The target was oleate-induced peroxisomal protein POX18 from Candida maltosa.

Target sequence: SVEVDGFNASPLFKELHEGLADKSKAEEAVKAVNAVIVITLKNKEGKEQSWVLDLKKAGTLAKVDGAAPKGDVQLILKDVDFVKLANNKVNGQKLFMNGKLKVKGNMMKATAIESVFKKLDPRPKL

Starting antibody Fv, numbered sequentially along each chain: VH: QVQLVQSGAEVKKPGASVKVSCKAFGYTNTFDFVHWVRQAPGQGLEWVGWIYTEFGITNYAQKFQGRVTMTRDTSISTAYMELSRLRSDDTAVYYCARPHDGYYGRYIWGQGTMVTVSS VL: DIQMTQSPSSVSASVGDRVTIACRASESIDNDLNWYQQRPGKAPQLLIYAADNLESGVPSRFSGSGSGTDFTLTINSLQPEDFATYYCQQVYDVPTTFGGGTKLEIK

Folding the sequences together gives this model.
């Protein structure tokens, strides 16, 4: 399971994981993104959790047990801000300029996550 | 234990420049946003800007645009703020601040550096 | 820029009193608000982050509440060491901005 108790992002990760089970969507996402994206979130209780979105080869989303791998890019932000990003309430550039998004690795791949939401998250944006 | 240690107090004449350092200890993550905030005597707190040390990208408050330069030396975990063309109203304690464990607006502050600008 | 309006500017109270300090943002900042204690000649010390989370090592007589635009710091059973100036800070947007401060004087 990709869901983690205490994280508001869990329903989003569930939808992304289910979307990637569709092989056609997974192949489209790999072609479009061509990167391993590591997502590290911290919730309001201070708990930290990472997920690996492999859109370079496998077309998969997995919860990280233990140390997060390097990936092509790592996105580090608050759980609630990641949900806002997925719901189009804020964009990645705005989060970065406000000091709420840290990026390690390939900065050019950092914006790919928004494309992933468009392709794989069927939930209505509120 | 994480902490930020700043360079010592400075006395400058109007028109000069000052460069304040901020060295990080005890962080497992060697890159982060480093914010600079100042406090004039008897006044509140005022944001100067930040530097993101991974890429050297900066963001300055409009008031300081053109007079402030922020840099870093990642090999010694140190950020710098340089303020040029100093005026008497730049007299303040200058603080650096970094997020605690990197993710929230929950900051660890340096001890402050008093910069006095006088004729 | 988001303006932070802090009240009162000063308060005089006795040991054991309950003191409340208010902070209002000019627009919603969700819960992205910090409270600081600043003693004379010292850097600000974080008391509360994310509106209502107590920083490690801070006595439980301090608490925070609020969201959106209206926030409160409460000190229950005031102690002599609580003499200081208190600031709120929004960390929702840059420039990060601070309230004007509340000086707490102990009778």
């Amino acid at each position: 399971s990709v869901e983690v108790d205490g994280f508001n992002a869990s329903p989003l990760f569930k939808e992304l994981h289910e979307g990637l089970a569709d092989k056609s969507k997974a192949e489209e996402a790999v072609k479009a993104v061509n990167a391993v994206i590591v997502i590290t979130l911290k919730n309001k209780e201070g708990k930290e959790q990472s997920w690996v979105l492999d859109l370079k080869k496998a077309g998969t989303l997995a919860k990280v047990d233990g140390a997060a791998p390097k990936g092509d890019v790592q996105l580090i932000l608050k759980d609630v801000d990641f949900v806002k990003l997925a719901n189009n309430k804020v964009n990645g550039q705005k989060l970065f300029m406000n000091g709420k998004l840290k990026v390690k690795g390939n900065m050019m791949k950092a914006t790919a996550i928004e494309s992933v939401f468009k392709k794989l998250d069927p939930r209505p944006k509120l | 234990q994480v902490q930020l240690v700043q360079s010592g107090a400075e006395v400058k004449k109007p028109g000069a420049s000052v460069k304040v350092s901020c060295k990080a200890f005890g962080y497992t993550n060697t890159f982060d946003f480093v914010h600079w905030v100042r406090q004039a005597p008897g006044q509140g707190l005022e944001w100067v800007g930040w530097i993101y040390t991974e890429f050297g990208i900066t963001n300055y408050a409009q008031k300081f645009q053109g007079r402030v330069t922020m840099t870093r030396d990642t090999s010694i975990s140190t950020a710098y703020m340089e303020l040029s063309r100093l005026r008497s109203d730049d007299t303040a304690v200058y603080y650096c601040a970094r997020p605690h464990d990197g993710y929230y607006g929950r900051y660890i502050w340096g001890q402050g550096t008093m910069v006095t600008v006088s004729s | 820029d988001i303006q932070m309006t802090q009240s009162p500017s000063s308060v005089s109270a006795s040991v054991g009193d309950r003191v409340t300090i208010a902070c209002r943002a000019s627009e919603s900042i969700d819960n992205d608000l910090n409270w600081y204690q600043q003693r004379p000649g010292k850097a600000p010390q974080l008391l509360i982050y994310a509106a209502d989370n107590l920083e490690s090592g801070v006595p439980s007589r301090f608490s925070g509440s609020g969201s959106g635009t209206d926030f409160t710091l409460t000190i229950n059973s005031l102690q002599p060491e609580d003499f200081a100036t208190y600031y709120c800070q929004q960390v929702y947007d840059v420039p990060t901005t601070f309230g004007g401060g509340t000086k707490l004087e102990i009778k």

All structures and binding outcomes here are computed predictions, with no measurements behind them.

## Candidate 1: light 93

Glutamate in place of light Asp93 was predicted to strengthen binding. The aspartate had formed a salt bridge with target Lys94 and a hydrogen bond with Asn98, whereas the longer glutamate only grazed target Asn98 and Lys100. Those contacts did not explain the gain, but this became the running best.

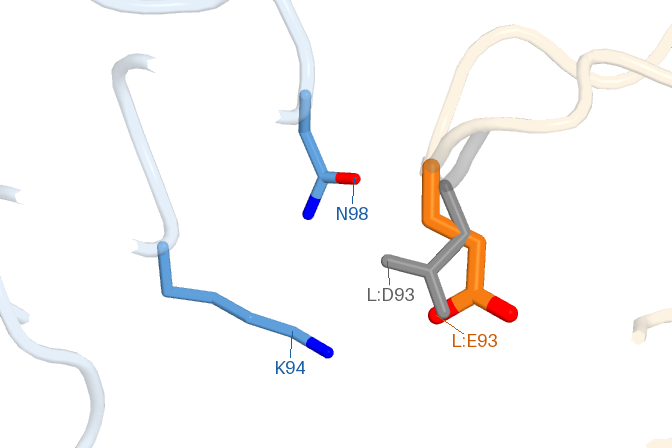
Glutamate (orange) in place of light Asp93 (gray), with target Lys94 and Asn98 in blue. Each close-up shows one of several predicted models, with close polar atoms joined by dashes; the text counts only contacts that most of the models share.

## Candidate 2: light 91

Glutamine in place of light Val91 left predicted binding about the same. A faint contact with target Lys100 became a hydrogen bond from the glutamine's backbone, while light Asp32 lost its salt bridge to target Lys78. The two may have offset each other, and valine stayed.

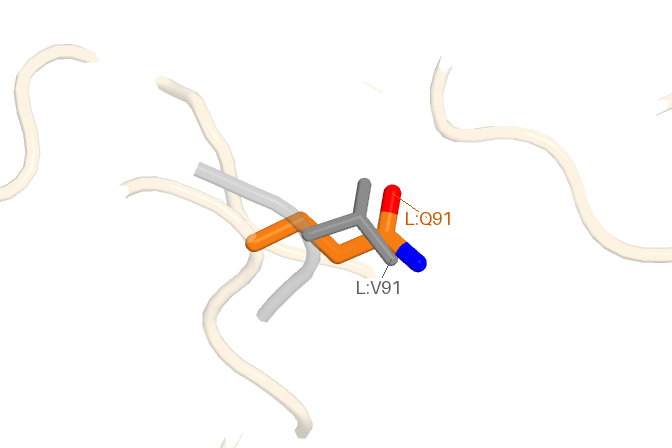
Glutamine in place of light Val91.

## Candidate 3: heavy 31 and 102, light 93

With proline in place of heavy Phe31, tryptophan in place of heavy Gly102 and threonine in place of light Glu93, the design was inferior by the score. Proline kept the phenylalanine's contact with target Lys104 but lost Ile76 and Lys102. Tryptophan lay against both of those, plus Leu77 and Lys78, where glycine had made no lasting contact. Threonine hydrogen-bonded to target Asn98. The added contacts brought no net benefit, and no single replacement could be blamed.

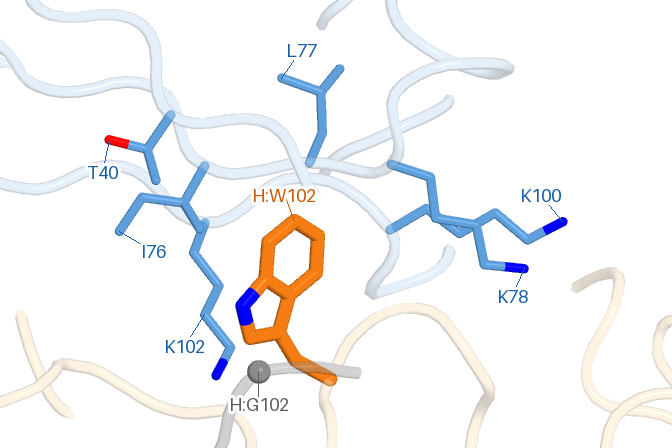
Tryptophan in place of heavy Gly102, near target Ile76, Leu77, Lys78 and Lys102.

## Candidate 4: heavy 52

Threonine in place of heavy Tyr52 was predicted to weaken binding greatly. This CDR-H2 tyrosine had rested against target Phe96 and Lys102 and hydrogen-bonded to the backbone of Val103. With threonine, the complex could not be modelled reliably. Threonine also has a hydroxyl, but probably lacked the reach and broad surface needed here.

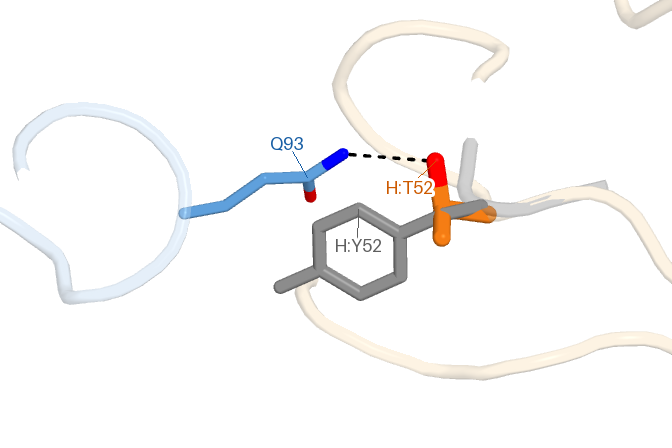
Threonine in place of heavy Tyr52, with target Gln93 and the old binder overlaid on the new pose.

## Candidate 5: heavy 55 and 102

Isoleucine in place of heavy Phe55, paired with lysine in place of heavy Gly102, was far inferior by the score. The phenylalanine had covered target Val103 and Met107, while the glycine had no steady partner. No dependable binding arrangement emerged. Losing the ring may have hurt, as may adding positive charge near a lysine-rich surface.

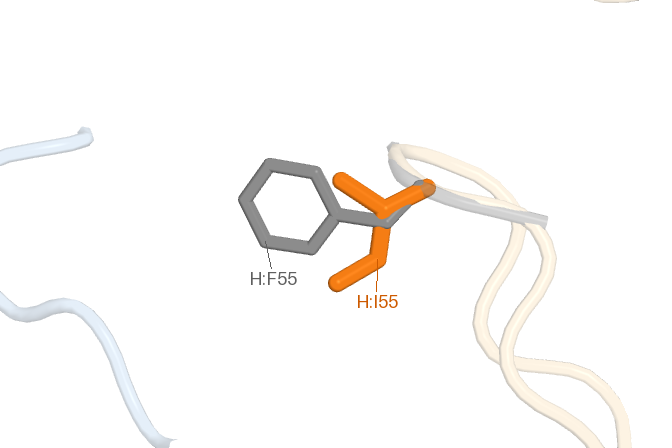
Isoleucine in place of heavy Phe55, with the old binder overlaid on the new pose.

## Candidate 6: heavy 104, light 31 and 53

Proline in place of heavy Tyr104, aspartate in place of light Asn31 and threonine in place of light Asn53 were together predicted to strengthen binding. In CDR-H3, proline retained the tyrosine's contact with target Lys78 and added Lys42.

The light chain closed in on Lys44, in a target loop. Aspartate turned a glancing contact with it into a salt bridge, threonine just reached it, and light Ala50 gained packing and a backbone hydrogen bond there. Engaging this lysine plausibly helped, though no replacement was tested alone. All three entered the running best.

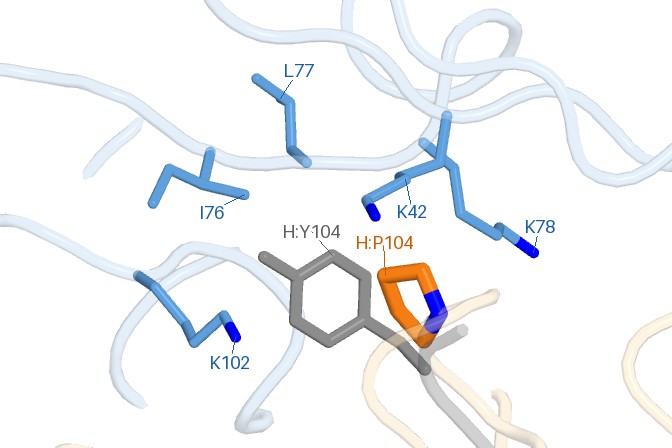
Proline in place of heavy Tyr104, near target Lys42, Ile76 and Lys78.

## Candidate 7: heavy 52, light 94

Phenylalanine in place of heavy Tyr52 and threonine in place of light Val94 gave a design inferior by the score. Phenylalanine preserved the ring packing but had no hydroxyl to bond with the backbone of target Val103. Threonine added hydrogen bonds to target Asn98 and the Met97 backbone. The missing hydroxyl was a plausible cause, although threonine could have contributed.

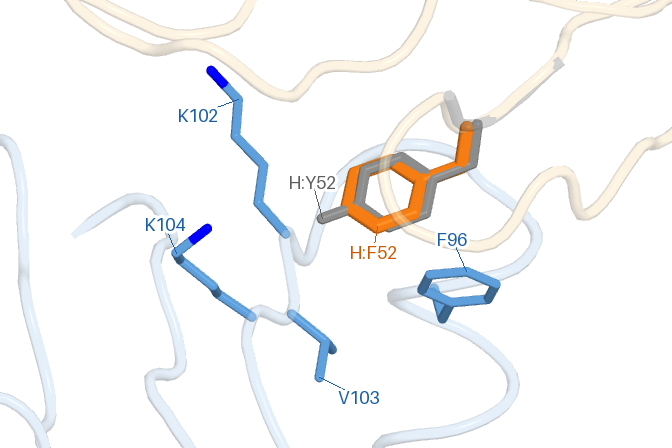
Phenylalanine in place of heavy Tyr52, with target Phe96, Lys102, Val103 and Lys104.

## Candidate 8: heavy 55, light 30 and 94

This candidate put isoleucine in place of heavy Phe55, threonine in place of light Asp30 and serine in place of light Val94. Predicted binding weakened sharply. Isoleucine held target Met107 but lost Val103, and neutral threonine gave up the salt bridge to target Lys84. Heavy Trp50 also lost its packing against target Phe96 and its bond to the Met97 backbone. Serine's new hydrogen bonds to the target backbone apparently could not compensate.

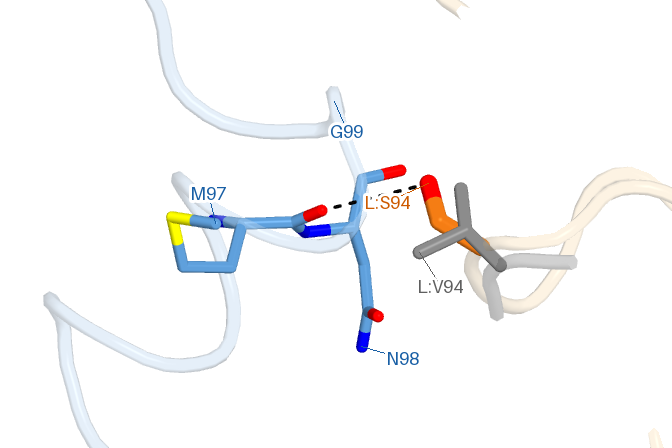
Serine in place of light Val94, beside target Met97, Asn98 and Gly99.

## Candidate 9: heavy 52 and 55, light 94

Leucine in place of heavy Tyr52, tyrosine in place of heavy Phe55 and aspartate in place of light Val94 proved far inferior by the score. The original residues had contacted target Phe96, Asn98, Val103 and their neighbours, but the new complex was too uncertain to interpret. Removing heavy Tyr52 was a reasonable suspect, given candidate 4.

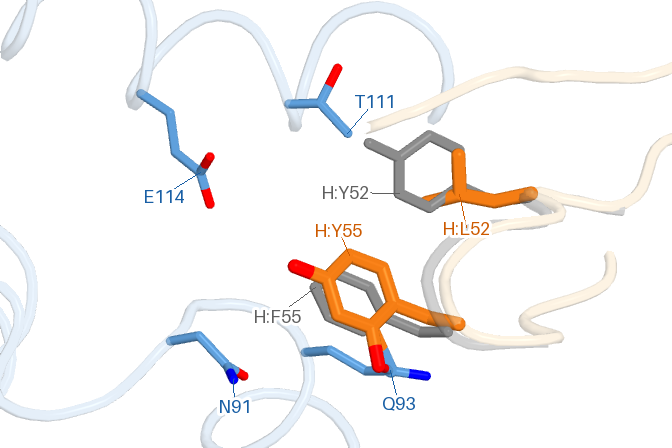
Leucine in place of heavy Tyr52 and tyrosine in place of heavy Phe55, with target Asn91, Gln93, Thr111 and Glu114 and the old binder overlaid on the new pose.

## Candidate 10: heavy 57, 59 and 104

In the heavy chain, tryptophan in place of Ile57, isoleucine in place of Asn59 and tryptophan in place of Pro104 were predicted to weaken binding. Heavy Trp57 reached target Met107 as well as Phe96, and heavy Trp104 spread over target Ile76 to Lys78 and Gly99 to Lys102. However, isoleucine could not reproduce asparagine's hydrogen bond to the target Met97 backbone, and the light chain's polar links to target Lys44 disappeared. Those losses may have outweighed the broader packing.

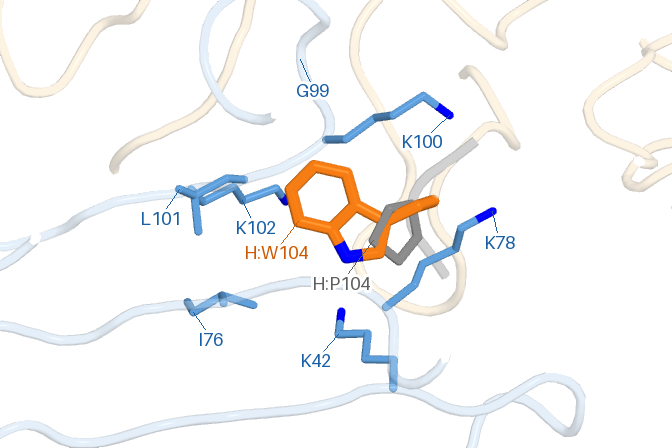
Tryptophan in place of heavy Pro104, near target Ile76, Lys78 and Gly99 to Lys102.

## Candidate 11: heavy 33 and 59

With asparagine in place of heavy Phe33 and isoleucine in place of heavy Asn59, the design was far inferior by the score. The CDR-H1 ring had nestled among target Phe96, Gly99, Leu101 and Lys102, a patch the small, polar asparagine only skimmed. Isoleucine again dropped the bond to target Met97. The antibody shifted, and heavy Asp101 took over from heavy Asp32 in pairing with target Lys102, suggesting that the replaced residues had helped seat it.

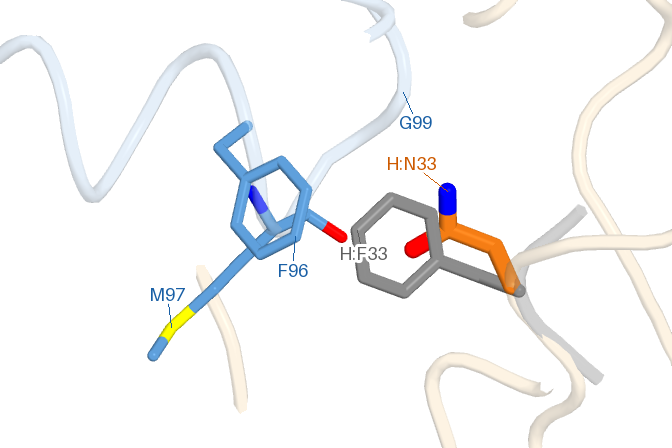
Asparagine in place of heavy Phe33, with target Phe96, Met97 and Gly99 and the old binder overlaid on the new pose.

## Candidate 12: heavy 52, light 53

Valine in place of heavy Tyr52 and glutamate in place of light Thr53 were predicted to weaken binding severely. No trustworthy placement was found for the antibody. Since the threonine had only brushed target Lys44, losing the tyrosine's ring and hydrogen bond seemed the likelier cause.

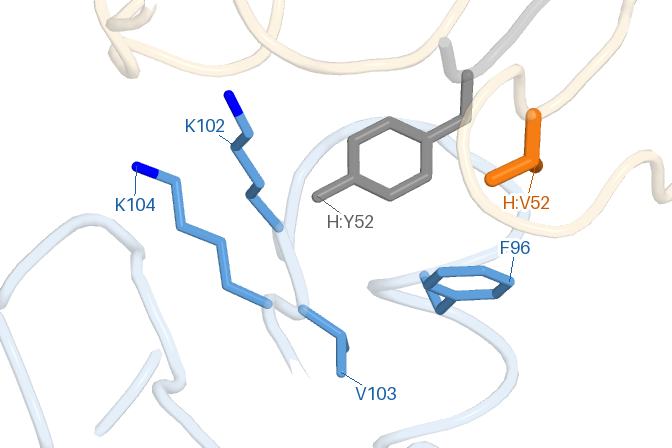
Valine in place of heavy Tyr52, with target Phe96, Lys102, Val103 and Lys104.

## Candidate 13: heavy 52 and 102, light 94

Aspartate in place of both heavy Tyr52 and heavy Gly102, with histidine in place of light Val94, was far inferior by the score. Heavy Asp52 retained only target Phe96, and nearby heavy Phe33 and Trp50 lost some packing. Heavy Asp102 made a backbone hydrogen bond to target Lys42, and histidine bonded to the backbone of target Met97 and Asn98. These additions seemed a poor trade for an intact aromatic cluster.

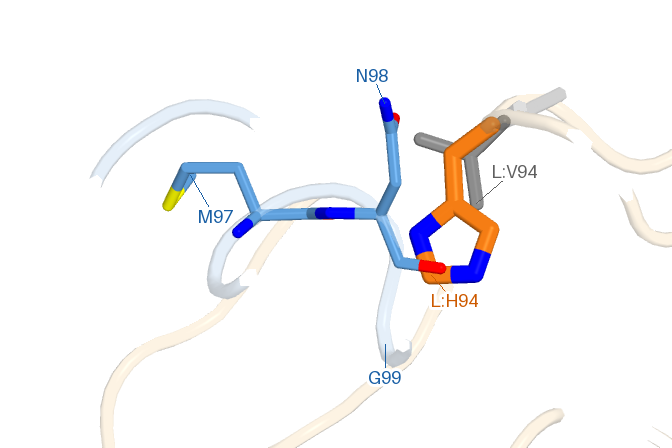
Histidine in place of light Val94, beside target Met97, Asn98 and Gly99.

## Candidate 14: light 94

Tyrosine in place of light Val94 was predicted to weaken binding greatly. Like valine, it lay against target Asn98 and bonded to it through its own backbone. The losses appeared in the heavy chain, where Asp32, Phe33 and Trp50 stopped packing against target Lys102, Leu101 and Phe96, respectively. The bulky CDR-L3 ring may have disturbed their fit.

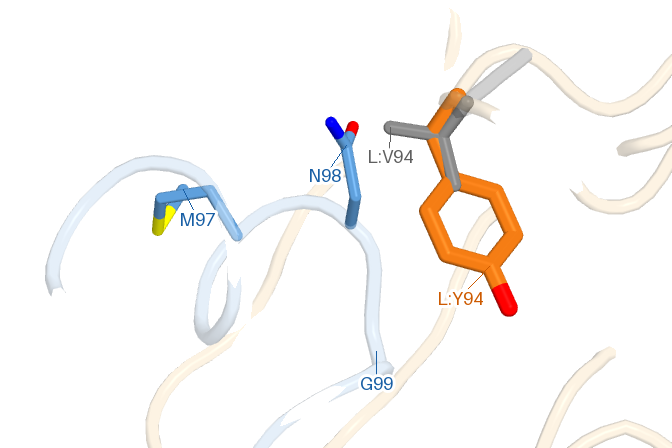
Tyrosine in place of light Val94, beside target Met97, Asn98 and Gly99.

## Candidate 15: heavy 50

Isoleucine in place of heavy Trp50 was inferior by the score. Tryptophan had covered target Phe96 and Met97 and hydrogen-bonded to the Met97 backbone. Isoleucine, smaller and without a side-chain donor, merely grazed target Gly99. Heavy Phe55 and Asn59 lost contacts too, so the indole probably supported its neighbours.

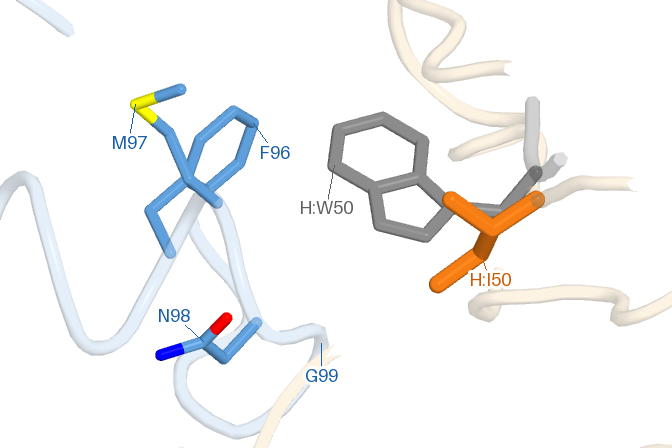
Isoleucine in place of heavy Trp50, with target Phe96 to Gly99.

## Candidate 16: heavy 55 and 104, light 93

Tyrosine in place of heavy Phe55, methionine in place of heavy Pro104 and aspartate in place of light Glu93 made little difference to predicted binding. Tyrosine kept the ring contacts and added hydrogen bonds to the backbone of target Val103 and Gly105. Methionine exchanged target Lys42 and Lys78 for Leu77 and Lys100 to Lys102, and aspartate regained its bond to target Asn98. Gains and losses may have cancelled, and the running best stood.

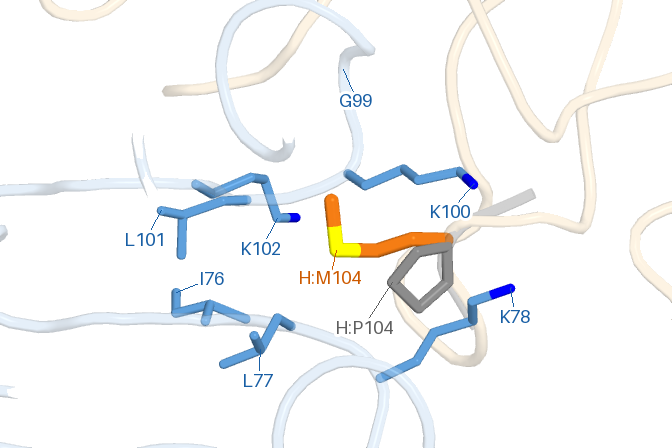
Methionine in place of heavy Pro104, near target Leu77, Lys100, Leu101 and Lys102.

## Candidate 17: heavy 33 and 59, light 94

Asparagine in place of heavy Phe33, with tyrosine in place of both heavy Asn59 and light Val94, was predicted to weaken binding. The asparagine and light Tyr94 each hydrogen-bonded to target Lys102, but the phenylalanine's packing was gone and the antibody moved. Neither heavy Tyr59 nor heavy Trp50 bonded to the target Met97 backbone. The contacts left it unclear why the penalty was milder than with light Tyr94 alone.

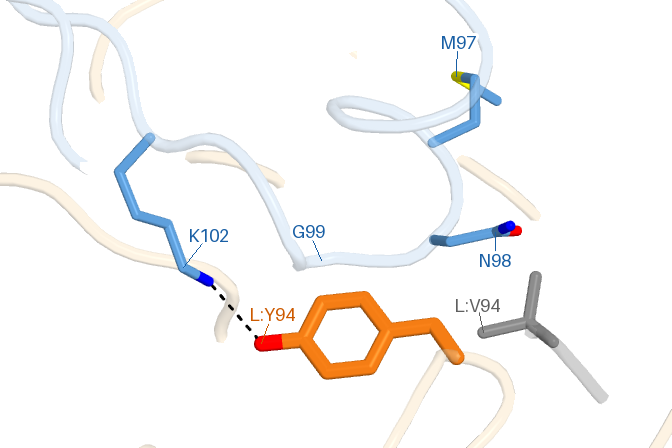
Tyrosine in place of light Val94, with target Met97, Asn98, Gly99 and Lys102.

## Candidate 18: heavy 29 and 31

Serine in place of heavy Asn29 and alanine in place of heavy Phe31 were slightly superior by the score. In the running best, both original CDR-H1 residues had made only marginal contact with target Lys102 and Lys104. Serine now hydrogen-bonded to Lys104 and alanine sat against it, perhaps because smaller side chains allowed a closer approach. Both were carried forward.

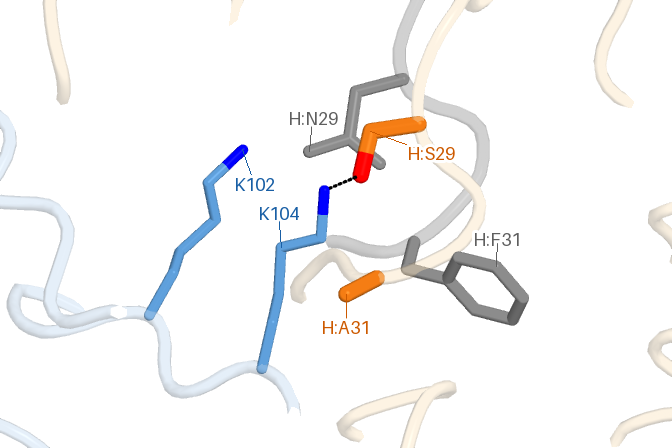
Serine in place of heavy Asn29 and alanine in place of heavy Phe31, with target Lys102 and Lys104.

## Candidate 19: light 91, 92 and 94

In the light chain, leucine in place of Val91, aspartate in place of Tyr92 and alanine in place of Val94 came out about level by the score. Leucine, like valine, hardly met target Lys100, while aspartate added a salt bridge to it. Alanine kept the backbone bond to target Asn98 but lost the packing, and light Asp32 came close to the like-charged target Asp81. These effects may have balanced, and none of the replacements was kept.

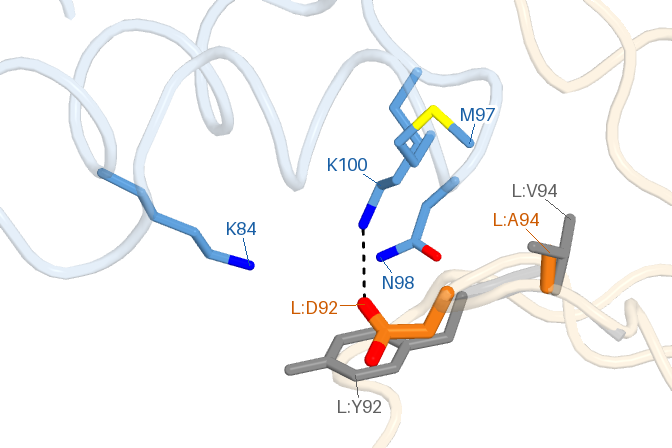
Aspartate in place of light Tyr92 and alanine in place of light Val94, with target Lys84, Met97, Asn98 and Lys100.

## The overall best

Candidate 18 was the overall best, far superior to the start by the score and with a confidently modelled interface. It carried heavy Ser29, Ala31 and Pro104, and light Asp31, Thr53 and Glu93.

Final sequence: VH: QVQLVQSGAEVKKPGASVKVSCKAFGYTSTADFVHWVRQAPGQGLEWVGWIYTEFGITNYAQKFQGRVTMTRDTSISTAYMELSRLRSDDTAVYYCARPHDGYPGRYIWGQGTMVTVSS VL: DIQMTQSPSSVSASVGDRVTIACRASESIDDDLNWYQQRPGKAPQLLIYAADTLESGVPSRFSGSGSGTDFTLTINSLQPEDFATYYCQQVYEVPTTFGGGTKLEIK

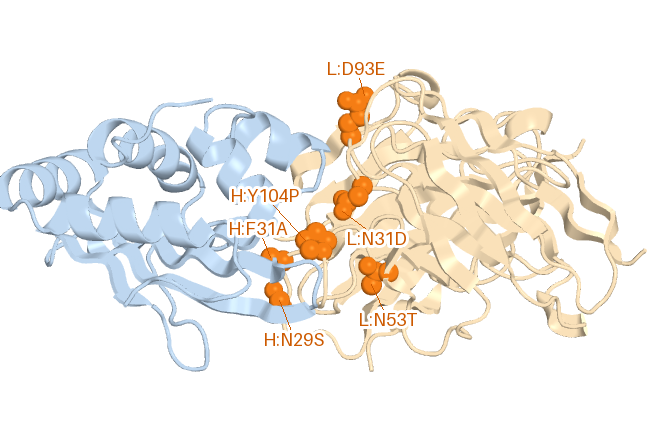
The final complex, with the target pale blue, the binder pale orange and side chains that differ from the start as orange spheres.

## What POX18 wants from a binder

The predictions favored an aromatic core of heavy Phe33, Trp50, Tyr52 and Phe55 over the target stretch from Phe96 to Met107. Single replacements made the clearest case for Trp50 and Tyr52, each of which combined ring packing with a hydrogen bond to the target backbone. Heavy Asn59 supplied another such bond, and heavy position 55 accepted tyrosine in one combination.

Around that core, the favored designs met target lysines with acids: heavy Asp32 with Lys102, light Asp30 with Lys84, light Asp31 and Asp52 with Lys44, and light Asp32 with Lys78 and Lys100. Compact residues suited heavy 29, 31 and 104, though only in grouped replacements. Valine suited light 94, and glutamate was preferred at light 93 for reasons the contacts did not reveal.

The predictions argued against shrinking the core aromatics, putting tyrosine at light 94, or adding contacts at the expense of the hydrogen bonds to the backbone of target Met97 and Val103.